# Mutating a minibinder against Peptidase S1 from Paracoccus

Target, Peptidase S1 from Paracoccus: MAFAVFLLLPLSALAQDCPDWHLTAPKTIKASADSLYQQYQTPMIAGGDVHLTSCTNVPGIGYMAKAPDLSLQYDDGGQGRLLDLRVQGDCDTTLLVNLPDGQYIFADDEDGLNPVMRIQAADSGLYDIWVGTIDAANCASILQIETF

Starting design, a 93-residue minibinder: GELSPARRAQLERMVDDWVEFMRERGGAEPGARPLPEPAETEEEALERVLAAIEQGASQSEITRILYANAYVFKDEEVLREAVLAMLLRWRGQ

The site lies mostly on target strands and their adjoining loops. Binder helix 1 runs along the target stretch from Q38 to I45 and also reaches I142. The following binder loop and helix 3 meet target D90, while helix 4 touches target Q39 and Q41.

All structures and binding effects here are computed, and none of these binders has been made or assayed. Each mutant is built on the running best, initially the starting design.

## 1. M14W

Binder M14, in helix 1, rests against target Y40 and Q41. Compared with the running best, M14W produces much looser predicted binding. The mutant has no reliable placement on the target, so its contacts are unknown. A rigid indole may be too bulky for the space that flexible methionine fills.

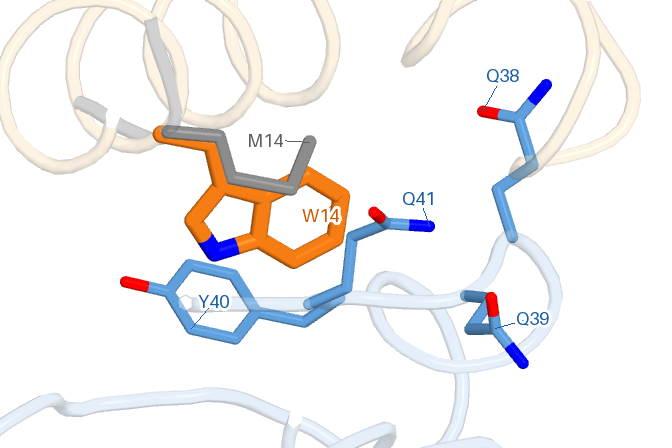
M14W overlaid on the earlier pose, with the old side chain gray, the new one orange and target Q38, Q39, Y40 and Q41 blue. Only one of the repeated predictions is pictured each time, with dashes for its possible hydrogen bonds; the text counts only contacts that most of the models share.

## 2. R33P

Logged R33P, at a binder loop arginine that forms a salt bridge with target D90. Predicted affinity: sharply worsened. The docking becomes uncertain. Proline removes the positive charge and also restricts the backbone, so a distorted loop could matter as much as the missing bridge.

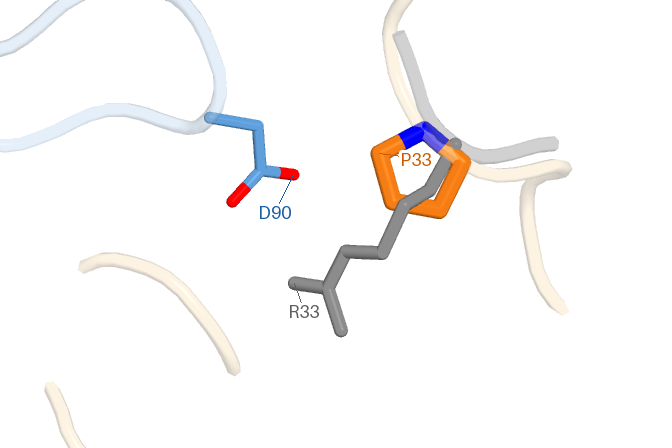
R33P overlaid on the earlier pose, beside target D90.

## 3. F21W

Binder F21, in helix 1, lies across target P43, M44 and I45. The modelled grip of the F21W mutant loosens greatly, and no trustworthy bound structure emerges. This hydrophobic patch probably cannot accommodate the larger ring system. The starting design remains the running best.

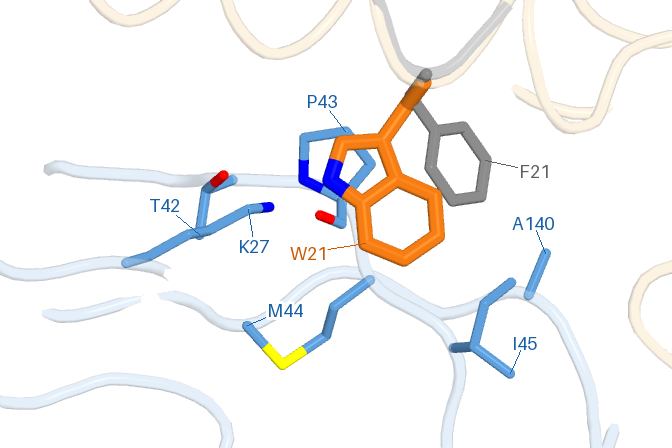
F21W overlaid on the earlier pose, near target P43, M44 and I45.

## 4. S60L

Binder S60, in helix 3, hydrogen-bonds to target D90. S60L produces far tighter predicted binding and becomes the running best.

Leucine gives up the hydrogen bond and settles against target G89 and D90. Elsewhere, binder R7 loses its hydrogen bond to target Q38, and binder L87 eases away from target Q41. Glycine has no side chain, so the surface at G89 plausibly leaves room that leucine fills better than serine.

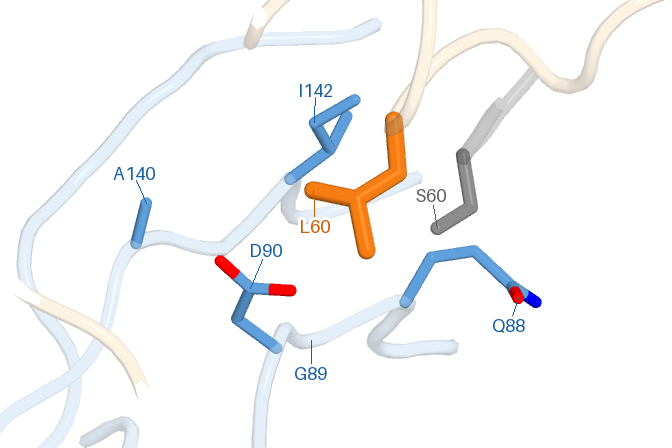
S60L with target Q88, G89, D90, A140 and I142.

## 5. F21L

Logged F21L, replacing the helix 1 ring that covers target P43, M44 and I45. Predicted affinity: improved. The mutation is carried forward with S60L.

L21 keeps P43 and M44 but no longer reaches I45. One turn away, binder D17 gains a salt bridge to target K27 and packing against target T42. A smaller hydrophobic side chain may let the helix seat more comfortably.

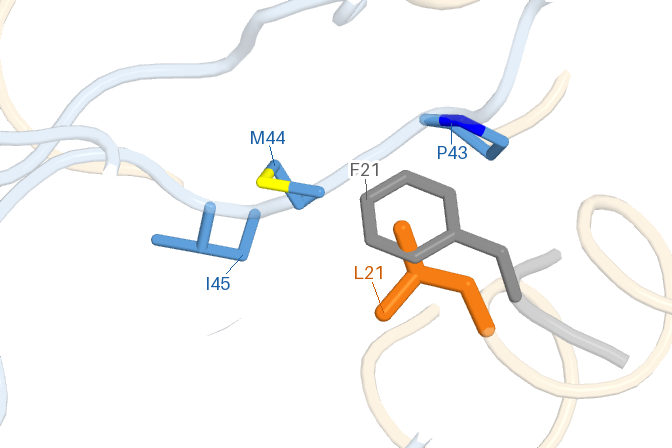
F21L with target P43, M44 and I45.

## 6. M14Q

M14Q puts an amide where the helix 1 methionine meets target Y40 and Q41. The mutant's predicted grip loosens drastically, and its position on the target is unresolved. Glutamine is close to methionine in length, which suggests that this spot needs nonpolar character as well as reach.

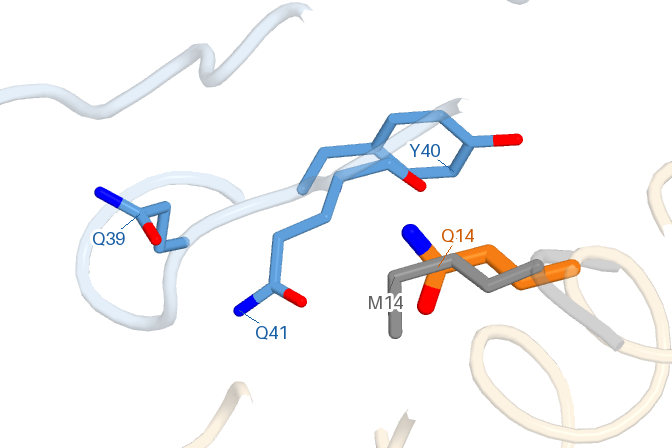
M14Q overlaid on the earlier pose, near target Q39, Y40 and Q41.

## 7. W18M

In the running best, W18 of binder helix 1 spans target Q41, T42, P43 and I142. W18M produces much looser computed binding, with no dependable arrangement of the complex. The broad indole appears to bridge neighbouring target strands in a way that slender methionine cannot.

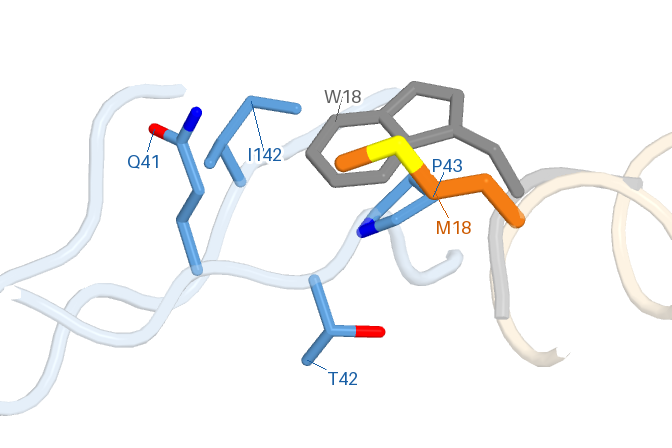
W18M with target Q41, T42, P43 and I142.

## 8. L60F

Logged L60F, at the helix 3 leucine that now contacts target G89, D90, A140, S141 and I142. Expected affinity: worsened, so L60 stays.

The ring keeps these neighbours except S141. Binder D17 loses its salt bridge to target K27, binder Y67 leaves target I45, and the backbone hydrogen bond from binder P30 moves from target C139 to A140. These scattered changes suggest that the extra bulk shifts the binder, making leucine a better size than either serine or phenylalanine.

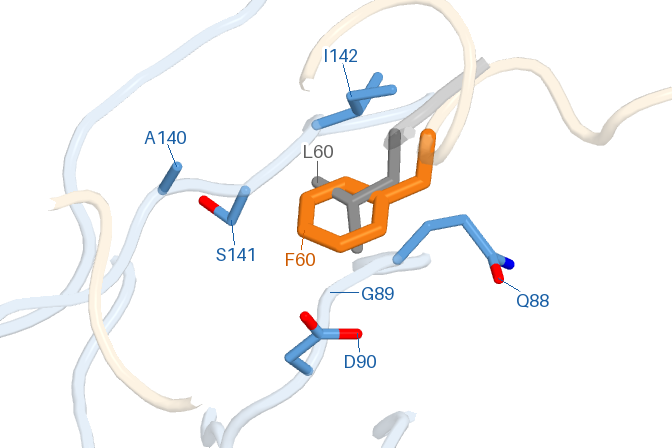
L60F with target G89, D90, A140, S141 and I142.

## 9. G31L

Binder G31, in the loop after helix 1, only grazes target N138. The predicted grip of the G31L mutant tightens, and the running best becomes S60L+F21L+G31L.

L31 nestles against target I45, N138 and C139. The backbone hydrogen bond between binder P30 and target C139 disappears, as does the salt bridge between binder R33 and target D90. Covering surface that glycine leaves open seems to outweigh those losses. That salt bridge therefore looks dispensable here, which points toward a backbone effect in R33P.

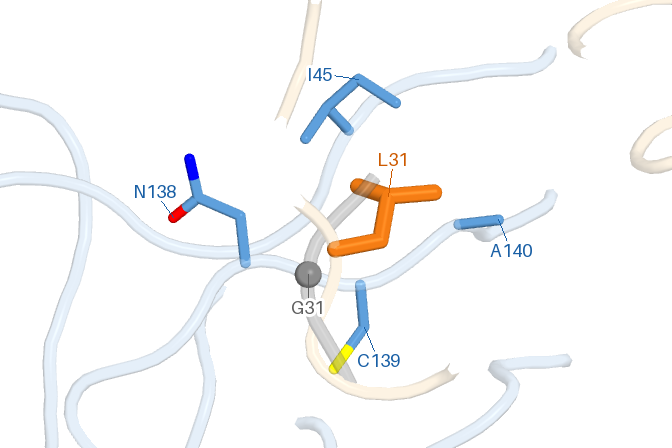
G31L with target I45, N138, C139 and A140.

## 10. L21F

L21F returns phenylalanine to helix 1, where leucine touches target P43 and M44. Compared with the running best, it produces roughly equivalent predicted binding, and L21 is kept.

The ring regains target I45 and binder Q10 packs against target Q38, but binder D17 loses its hydrogen bond and packing with target T42. These changes may cancel. Leucine's earlier advantage is not apparent with L31 present, so the preference seems to depend on the surrounding residues.

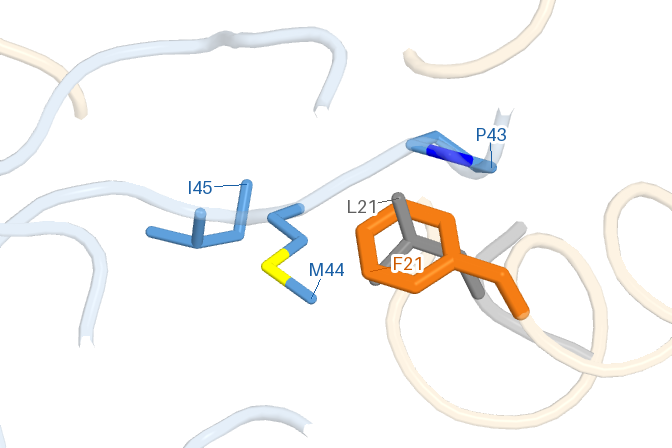
L21F with target P43, M44 and I45.

## 11. R25F

Logged R25F, at a binder helix 1 arginine that leans on target I45. Predicted affinity: worsened.

F25 makes only glancing contact with I45. Binder D17 loses its hydrogen bond to target T42, and binder L21 parts from target M44. Arginine's long, flexible stem can probably lie against the isoleucine at an angle that a rigid ring cannot match.

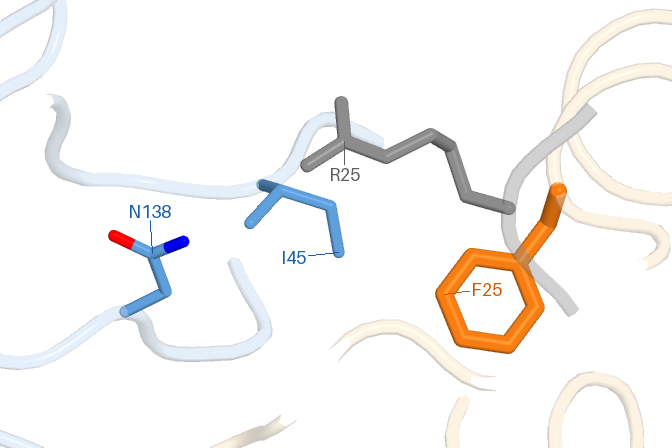
R25F with target I45 and N138.

## 12. R7E

Binder R7, early in helix 1, touches target Q38 and hydrogen-bonds to the backbone of Q39. The modelled grip of the R7E mutant neither tightens nor loosens appreciably, and R7 stays.

E7 still contacts Q38. Binder Q10 picks up a hydrogen bond to the target backbone at Q39 while losing the one at S35, and binder R91 gains a hydrogen bond to target Q38. This polar edge apparently rearranges enough to absorb a charge reversal.

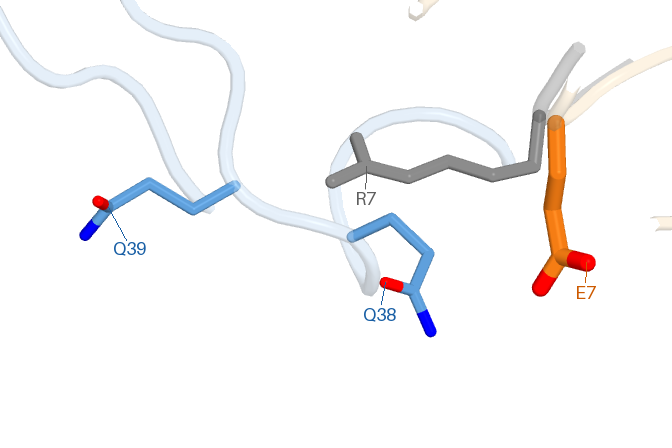
R7E with target Q38 and Q39.

## 13. Q10A

Binder Q10, in helix 1, hydrogen-bonds to the target backbone at S35 and Q38 and lies against Y40. Q10A produces looser predicted binding than the running best.

Alanine scarcely reaches Y40, and its methyl group cannot form hydrogen bonds. Binder R7 also loses its bond to the backbone of target Q39. Glutamine's length and amide likely help pin down this end of the helix.

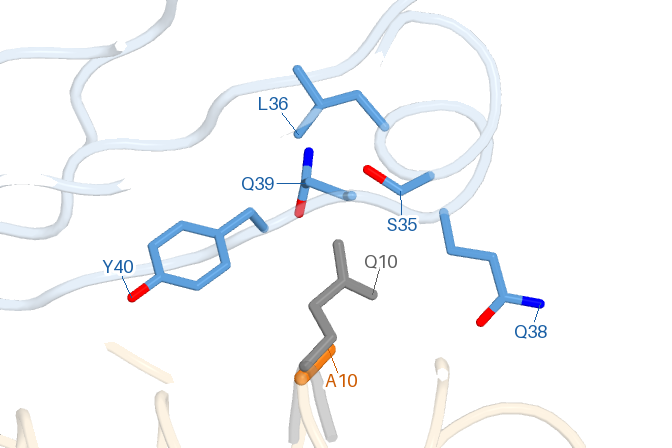
Q10A with target S35, L36, Q38, Q39 and Y40.

## 14. L87E

Logged L87E, at a binder helix 4 leucine that now just brushes target Q41. Computed affinity: greatly worsened.

E87 both packs against Q41 and hydrogen-bonds to it, so its own contacts do not explain the drop. Binder R7 loses its bond to the target Q39 backbone, and binder Q10 comes off target Y40. Partly burying a charge may cost more than the new hydrogen bond repays, or leucine may support the binder's own fold.

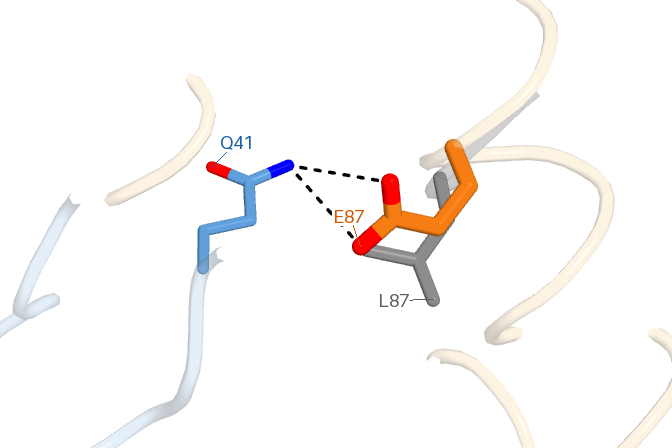
L87E with target Q41.

## 15. M14L

M14L places a branched hydrophobic side chain where the helix 1 methionine contacts target Y40 and Q41. The mutant's expected grip loosens severely.

L14 still touches Y40 and Q41, but binder R7 lets go of target Q38 and Q39, and binder Q10 loses its hydrogen bond to the target S35 backbone. Leucine's branching may displace the start of the helix. Nonpolar character alone does not appear sufficient here.

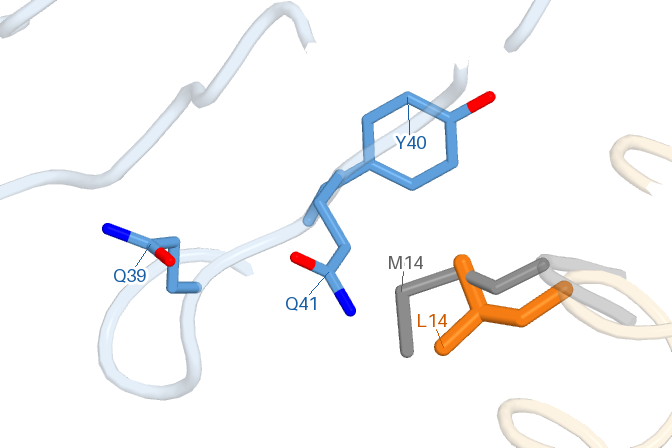
M14L with target Q39, Y40 and Q41.

## 16. M14Q

M14Q comes up again, now in a binder carrying L31, with the methionine still against target Y40 and Q41. Compared with the running best, it produces looser predicted binding.

This time the contacts can be read: Q14 leaves Y40 and hardly meets Q41. Binder R7 and Q10 lose their hydrogen bonds to the target backbone at Q39 and S35, respectively, and Q10 also comes off Y40. Together, the substitutions suggest that position 14 needs a slim, flexible, nonpolar side chain.

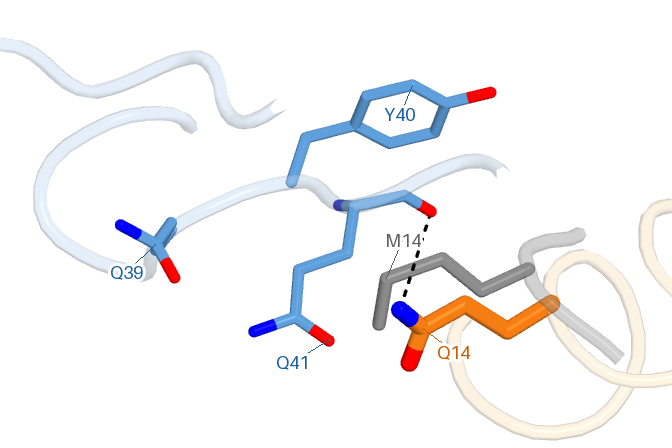
M14Q with target Q39, Y40 and Q41.

## 17. E29Y

Logged E29Y, at a binder loop glutamate that hydrogen-bonds to target N138. Predicted affinity: approximately maintained, and the running best is unchanged.

Y29 trades that hydrogen bond for packing against target I45, while binder R25 loses its contact with I45. The tyrosine seems to take over surface that is already covered, for little net gain.

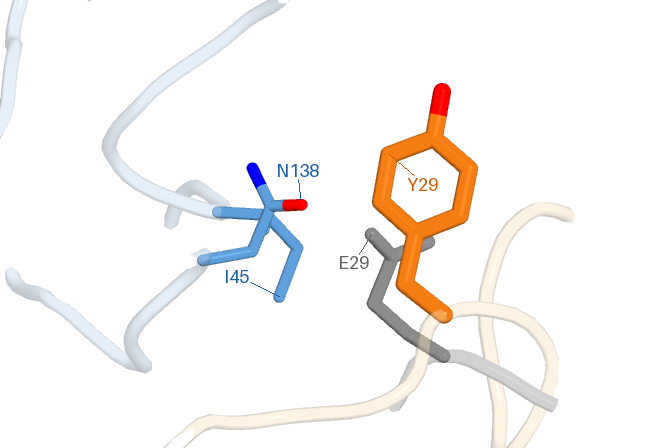
E29Y with target I45 and N138.

## The overall best and what the target wants

The overall best is S60L+F21L+G31L: GELSPARRAQLERMVDDWVELMRERGGAEPLARPLPEPAETEEEALERVLAAIEQGASQLEITRILYANAYVFKDEEVLREAVLAMLLRWRGQ

It is predicted to bind far better than the starting design, and its interface is modelled with confidence.

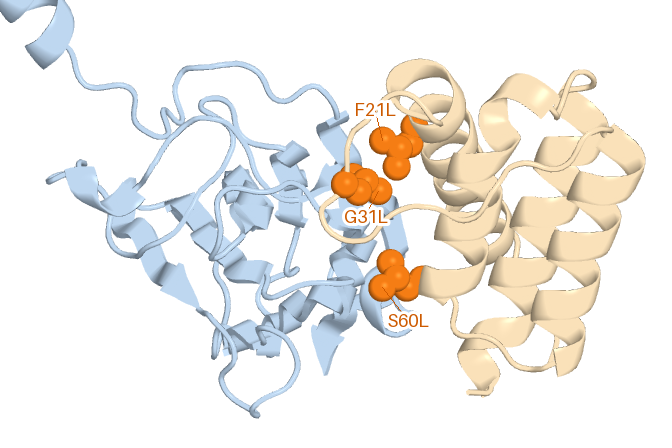
The whole final complex, with the target pale blue, the binder pale orange and the side chains changed by S60L+F21L+G31L as orange spheres.

The predictions favor a hydrophobic core on binder helix 1, with unbranched M14 against target Y40 and Q41 and broad W18 reaching from target Q41 and P43 to I142. Binder position 21 suits leucine, with phenylalanine about equal once L31 is present.

They also favor medium-sized nonpolar side chains where small residues leave target surface uncovered. Binder L60 brings the largest predicted gain and sits over target G89, D90 and A140 to I142. Binder L31 adds packing at target I45, N138 and C139.

Around this core, the modelled interface is more polar. Binder Q10 bonds to the target backbone and does better than alanine, and flexible R25 does better than phenylalanine beside target I45. Binder D17 hydrogen-bonds to target Y40 and T42, and binder R64 pairs with target D90, though neither is probed by mutation. Binder positions 7 and 29 tolerate the substitutions tried.

In the binder, the predictions argue against replacing M14, shrinking W18 or Q10, and introducing tryptophan at 21, phenylalanine at 25 or 60, proline at 33 or glutamate at 87. They favor side chains that fit the available space while leaving helix 1 seated along the target strand.